Designing a minibinder against a DUF6194 protein

The target is a DUF6194 domain-containing protein from Actinomycetes, and the sequence may represent just one domain.

Target: MSMDRLLETIRAFDGVLELAPDEGSAFPEIAWGDHFFYYSPSGQVPAREQPYATIVTKNYPGDALCDLDHPDRWRLNIHVGTNAFLELTGESSRALTTPWDYAAADVVLPHPVYRAQGWVSIVNPGRRTHVLATDLLRQAHEDARRRADRRSATEQPVVDTGQDGT

Its site combines strands, loops and a little helix, with many aromatic side chains. The binder has 87 residues and meets it through three strands and nearby loops.

Starting binder: SSSPYWFVKDGNVFYLGDSVRIEKFDSPEEILEYLEEVAKKDRKKFKQFLEAFEELVEMAEKGEGVEASEETLKELKEALKKLKKLL

Modelled complex:
């Protein structure tokens, strides 16, 4: 599956917001070509919500095990939560025992940095994983929507302060 | 820099992020408050965030890709000064 086809799928999700830094933006070169997806029907980056999915096209410092510094390699990252993480990897997100091959393409991997927070990764989703990746993205989108709906019901809809309730 | 994090100013909004996480701030004061809390909980992450923040402030001082009013630049410099005391 090409990145463009995956992007078309995610962009069709109702209420999705995409932050996609490129050359000429305020963002640094390391972020150029990356994609960050939120549920935000207002079109504003939410102050209290992380992206539910990202696409990265290069290694970051401290995050190089997936070998992304090649022109045709990219990594899809999805927040699936700790329960789904166990179902997908066979291991607890907090205690890995498997010697994962993080350079493997078209397989579900623990995210090399954010696994403890319930993130998985897929390098170049393809024939084995593209249906699963789409399903996981749809679930992550719906989970983000449910979190946003719950937050609005609790905080009243007009809160604009950016208050950090962590 | 060696930090996996980037810190940017886009209009009147600031972002601190990496390949997965993005924190949004509407002022230098919000940045200061957030990084002070990180310093209490995770010293390694604090140092990495501070490196990214220092790069943002340096770029703003030089006028290189970061546009900030004189007042905003002063606030950024004061926040950086306070955060460096926590190292």
């Amino acid at each position: 599956m090409s990145m463009d086809r995956l992007l078309e799928t995610i962009r069709a999700f109702d209420g999705v917001l995409e932050l996609a830094p490129d050359e000429g933006s305020a963002f640094p070169e390391i972020a150029w070509g990356d994609h960050f997806f939120y549920y935000s029907p207002s079109g504003q980056v939410p102050a209290r919500e992380q992206p539910y999915a990202t696409i990265v096209t290069k290694n970051y410092p401290g995050d190089a095990l997936c070998d992304l510094d090649h022109p045709d390699r990219w990594r899809l990252n999805i927040h699936v939560g700790t329960n789904a993480f166990l179902e997908l990897t066979g291991e607890s997100s907090r205690a890995l025992t498997t010697p994962w091959d993080y350079a493997a393409a078209d397989v579900v991997l623990p995210h090399p940095v954010y696994r403890a927070q319930g993130w998985v990764s897929i390098v170049n989703p393809g024939r084995r994983t593209h249906v699963l990746a789409t399903d996981l993205l749809r679930q992550a989108h719906e989970d983000a929507r449910r979190r946003a709906d719950r937050r609005s019901a609790t905080e009243q809809p007009v809160v604009d302060t950016g208050q950090d309730g962590t | 820099s060696s930090s996996p994090y980037w810190f940017v100013k886009d209009g009147n909004v600031f972002y601190l992020g990496d390949s997965v996480r993005i924190e949004k701030f509407d002022s230098p004061e919000e940045i200061l408050e957030y990084l002070e809390e990180v310093a209490k909980k995770d010293r390694k992450k604090f140092k990495q965030f501070l490196e990214a923040f220092e790069e943002l402030v340096e770029m703003a001082e030089k006028g290189e890709g970061v546009e900030a009013s004189e007042e905003t630049l002063k606030e950024l410099k004061e926040a950086l000064k306070k955060l460096k005391k926590l190292l």

All structures and binding outcomes here are computed by a model, not measured.

1. Binder Y15, on strand 2, touches target F27 and V45, while binder L56, on helix 2, makes no steady contact. What does Y15->H/L56->F do? Predicted binding is improved, and this becomes the baseline. Neither new residue steadily touches the target, but the binder shifts, its F7 replacing its W6 against target F27 and P28. That repositioning may explain the gain.

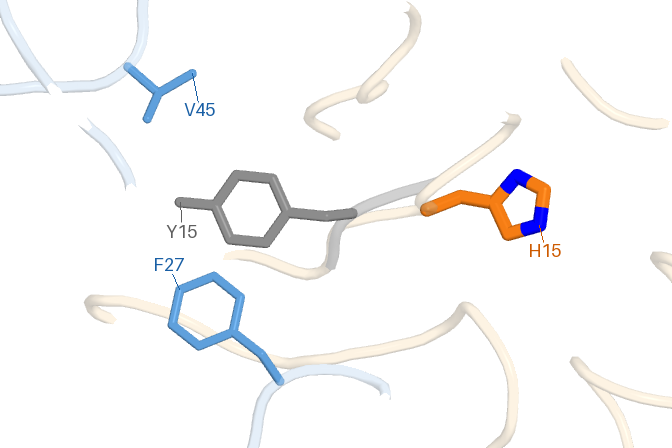
Y15->H beside target F27 and V45, with the old side chain gray, the new one orange and target residues blue. The close-ups each come from a single predicted structure, whose polar contacts are dashed; the discussion ignores those that don't recur across predictions.

2. Binder H15 has no lasting target partner, so how does H15->Y alone fare? It scores below the baseline. Tyrosine regains target F27 and V45, and binder W6 returns to the interface in place of F7. In this background, histidine apparently allows the more favorable pose.

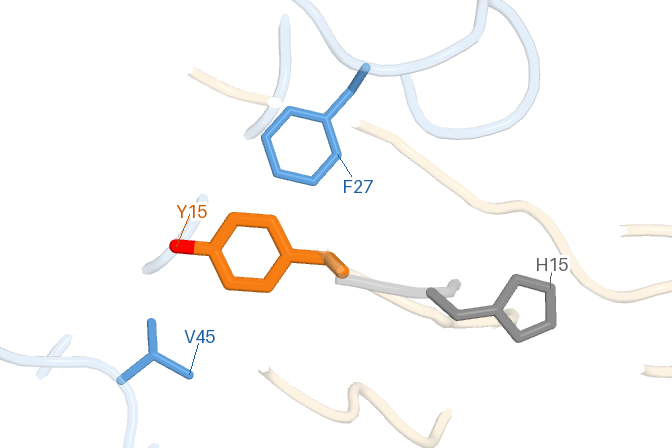
H15->Y with target F27 and V45.

3. Binder I22, on strand 3, touches target F36 and makes a backbone hydrogen bond to Q50. What if its replacement accompanies that of the idle H15, in H15->Y/I22->A? This mutant scores above the baseline and succeeds it. The pose shifts: Y15 meets target L19, F27 and V45, while A22 keeps F36 and bonds through its backbone to target Y38. Only alanine distinguishes this from mutant 2, so it earns the credit, perhaps by letting the strand settle closer.

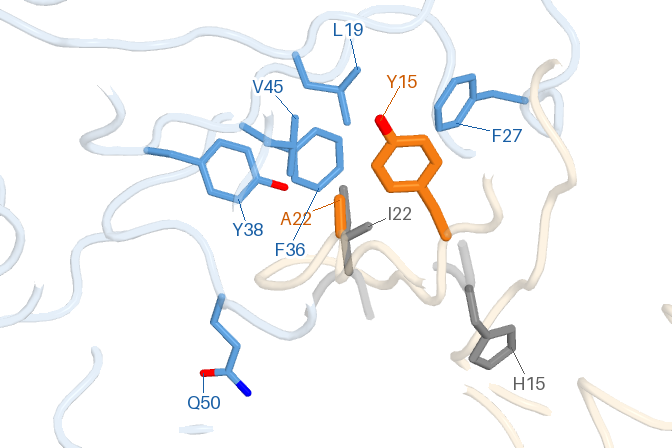
H15->Y/I22->A among target L19, F27, F36, Y38, V45 and Q50.

4. Further along strand 3, binder E23 rests against target Q50, and binder F25 against target R48. What follows from E23->Y/F25->Q? Predicted binding is sharply reduced, and the model cannot place the binder reliably. Losing a negative charge or an aromatic ring near the arginine could be responsible.

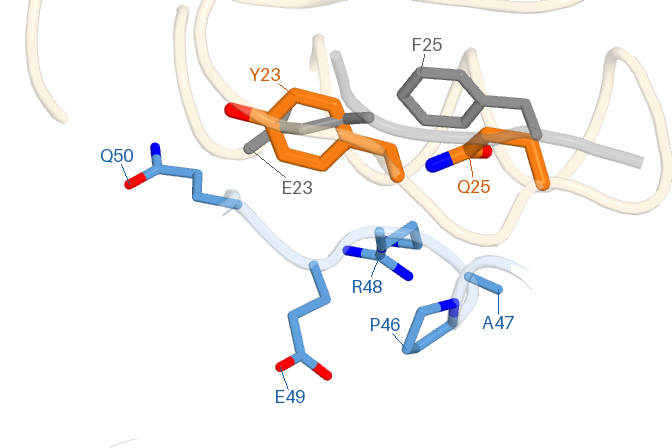
E23->Y/F25->Q laid onto the baseline pose, near target P46 through Q50.

5. Binder K24, also on strand 3, lies against target V45 and A47, hydrogen-bonds to the V45 backbone and pairs backbones with R48. How does K24->Q compare? It scores far below the baseline. Glutamine merely touches V45, suggesting that lysine's long, amine-tipped chain helps fasten the strand to this target loop.

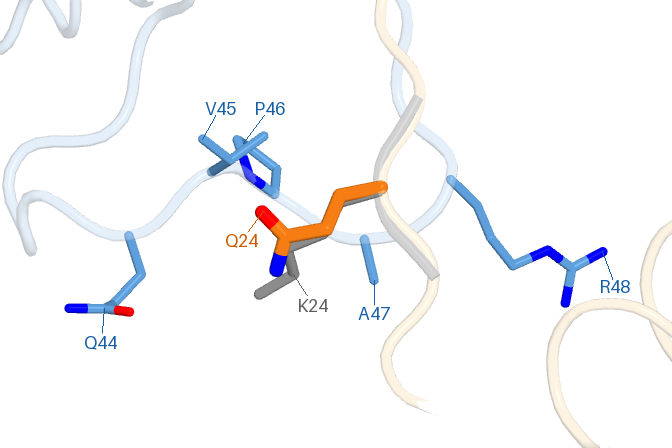
K24->Q beside target Q44 through R48.

6. In the binder's loops, Y5 hydrogen-bonds to target Y114, and V20 nestles among target N77, H111, Y114 and W119. What is the effect of Y5->K/V20->D? By the model, binding is much less likely, and no dependable pose emerges. Burying aspartate's charge among aromatic rings is probably costly, though the lysine may contribute.

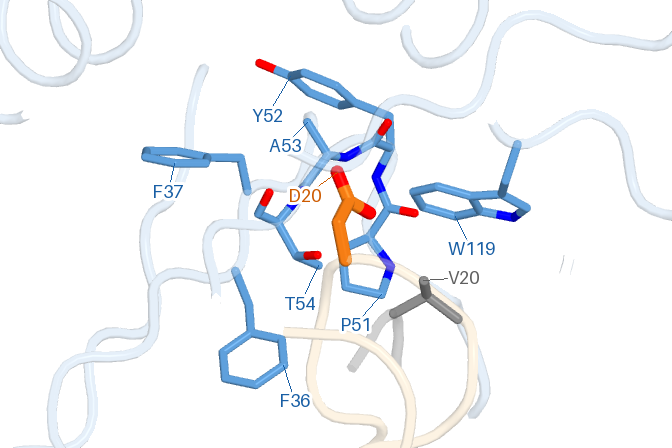
V20->D laid onto the baseline pose, with target residues including F36, P51, T54 and W119.

7. Binder R21, on strand 3, hydrogen-bonds to target Y114. What happens with R21->I? Predicted binding falls steeply. Isoleucine touches target Q50 instead, and binder S19 and K24 lose backbone bonds to target N77 and R48, respectively. Arginine's polar tip may hold this whole stretch in position.

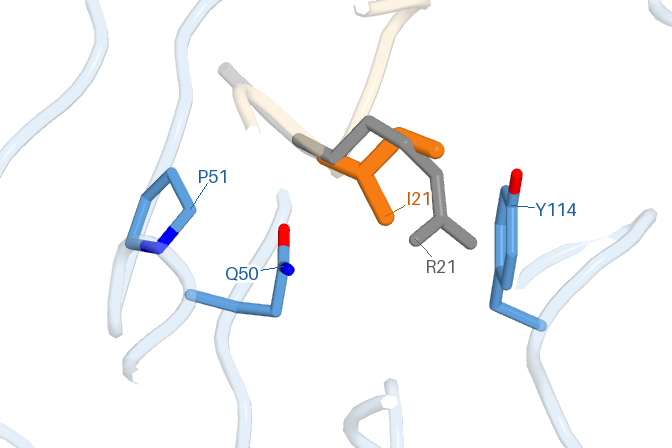
R21->I with target Q50, P51 and Y114.

8. On strand 1, binder V8 sits against the target loop of A26, F27 and P28. Where does V8->Y rank? It lands far below the baseline. Tyrosine keeps those partners, but binder D10 and Y15 lose target F27, so the bulky ring probably displaces its neighbors.

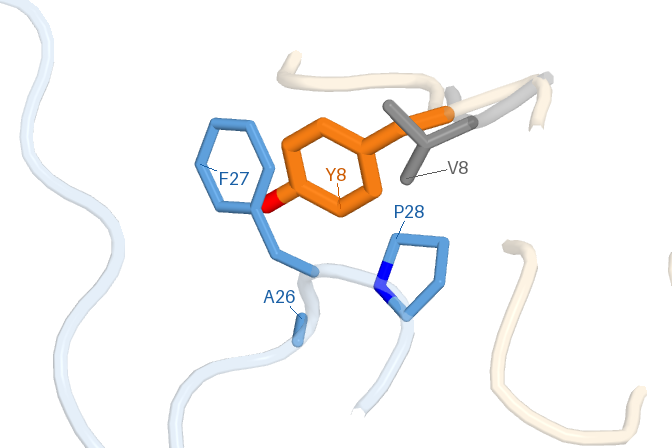
V8->Y against target A26, F27 and P28.

9. How does R21->L, another replacement of the arginine bonded to target Y114, turn out? Predicted binding is greatly reduced. Like isoleucine, leucine reaches target Q50, and binder S19 loses its bond to target N77. Wherever it branches, a hydrocarbon side chain cannot supply arginine's hydrogen bond, which likely explains both results.

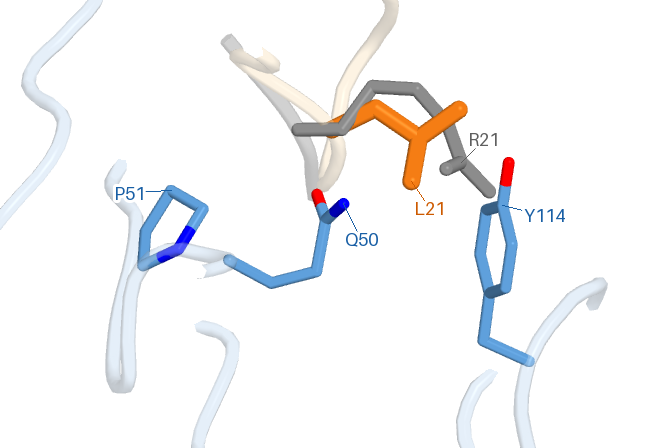
R21->L near target Q50, P51 and Y114.

10. Binder loop residue S3 grazes target P61, while binder D18, on strand 2, touches target Y60 and hydrogen-bonds to Y114. What comes of S3->F/D18->Y? The mutant scores far lower, with no trustworthy placement. Losing aspartate's compact hydrogen-bond acceptor seems the likelier cause, although neither replacement is tested alone.

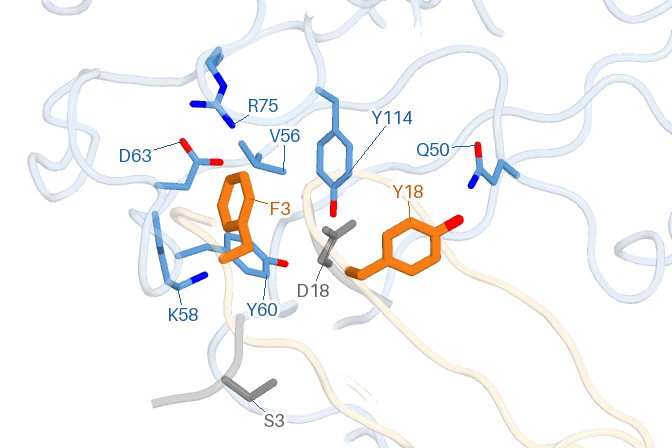
S3->F/D18->Y laid onto the baseline pose, with target residues including Y60, R75 and Y114.

11. Binder W6, on strand 1, covers target F27, P28 and A31, and binder A22 touches target F36 and bonds to Y38. What does W6->F/A22->L bring? The model finds it much less likely to bind. L22 adds target L19 and Q50, but the pose shifts, F6 has no steady partner and binder V8 leaves target A26 and F27. A smaller ring, a bulkier position 22 or both may unseat strand 1.

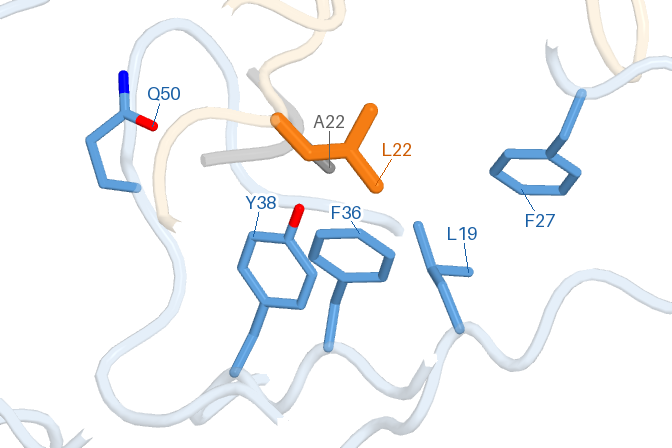
A22->L among target L19, F27, F36, Y38 and Q50.

12. With binder V8 facing target A26, F27 and P28, how does V8->E perform? Predicted binding drops greatly, leaving the pose uncertain. These nonpolar partners offer little to a carboxylate, and together with mutant 8 this suggests a need for something small and hydrophobic.

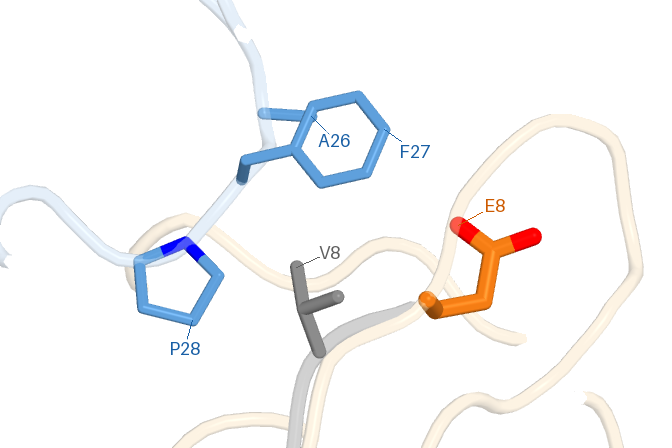
V8->E beside target A26, F27 and P28.

13. Binder Y5 bonds to target Y114, and binder W6 spans target F27, P28 and A31. What if they trade rings, in Y5->W/W6->Y? The result scores far below the baseline. Each new ring only brushes target P28, so shape and placement appear to matter beyond aromatic character.

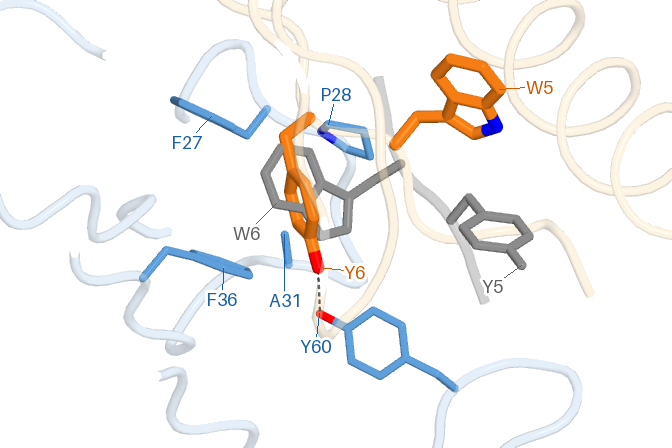
Y5->W/W6->Y near target F27, P28, A31, F36 and Y60, with the old binder laid onto the new pose.

14. Binder loop residue S2 lightly touches target P61, and binder R21 bonds to target Y114. How does S2->G/R21->K fare? Predicted binding is heavily reduced, with no reliable pose. Lysine keeps the charge but lacks arginine's reach and branched hydrogen-bonding tip, a plausible cause, though glycine's flexibility cannot be excluded.

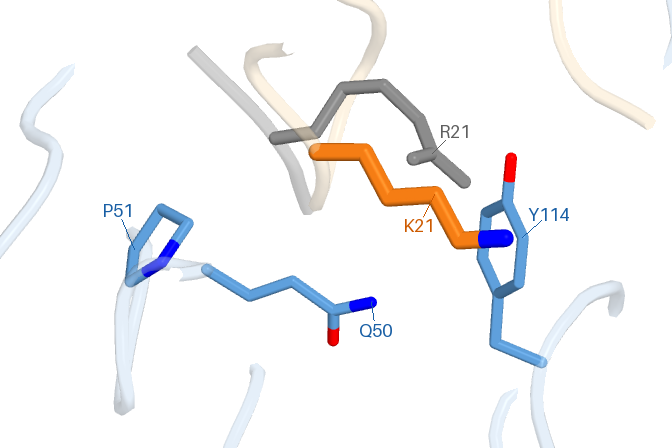
R21->K with target Q50, P51 and Y114.

15. In the loop between strands 2 and 3, binder S19 touches target Y60, hydrogen-bonds to D63 and makes backbone bonds to T54 and N77. What does S19->P do? Predicted binding is improved, giving a new baseline. Proline keeps only target T54 and Y60, and Y60 gains binder P4 while losing binder D18. The contacts do not explain the gain, but proline may stiffen the turn in a suitable shape.

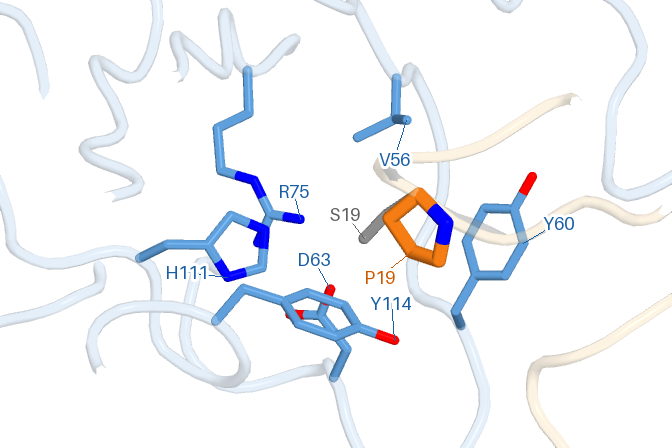
S19->P among target V56, Y60, D63, R75, H111 and Y114.

The best design is mutant 15, which carries S19->P/I22->A/L56->F relative to the start and scores far above it.

Final binder: SSSPYWFVKDGNVFYLGDPVRAEKFDSPEEILEYLEEVAKKDRKKFKQFLEAFEEFVEMAEKGEGVEASEETLKELKEALKKLKKLL

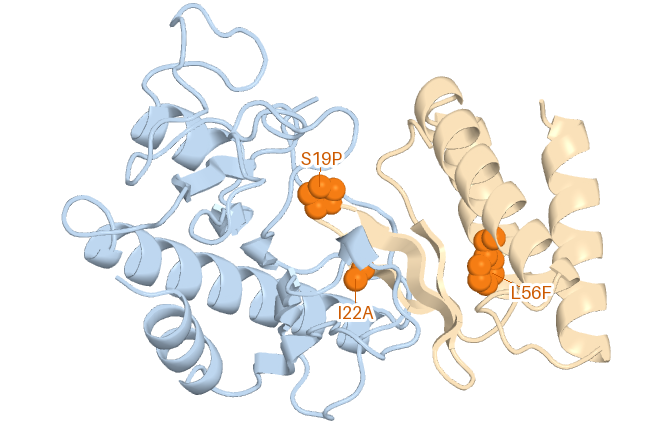
The final complex, with the target pale blue, the binder pale orange and side chains that differ from the start as orange spheres.

The predictions favor a binder that covers the target's nonpolar patch around F27 with tryptophan at position 6, a small hydrophobic residue at 8 and, when 22 is alanine, tyrosine at 15. They favor proline at 19 beside target Y60, valine at 20 among the target's rings, and hydrogen bonds from binder Y5, D18 and R21 to target Y114. On strand 3, alanine at 22 suits target F36, lysine at 24 grips the target loop around V45, and binder E23 and F25 flank target R48. Evidence for binder positions 5, 6, 18, 20, 23 and 25 comes only from paired replacements, and the contribution of binder F56 is unresolved.

The model disfavors bulk or negative charge at 8, hydrocarbon side chains at 21 and glutamine at 24. Even conservative replacements of binder W6 or R21 deserve caution, and extra contacts at one position do not ensure better predicted binding.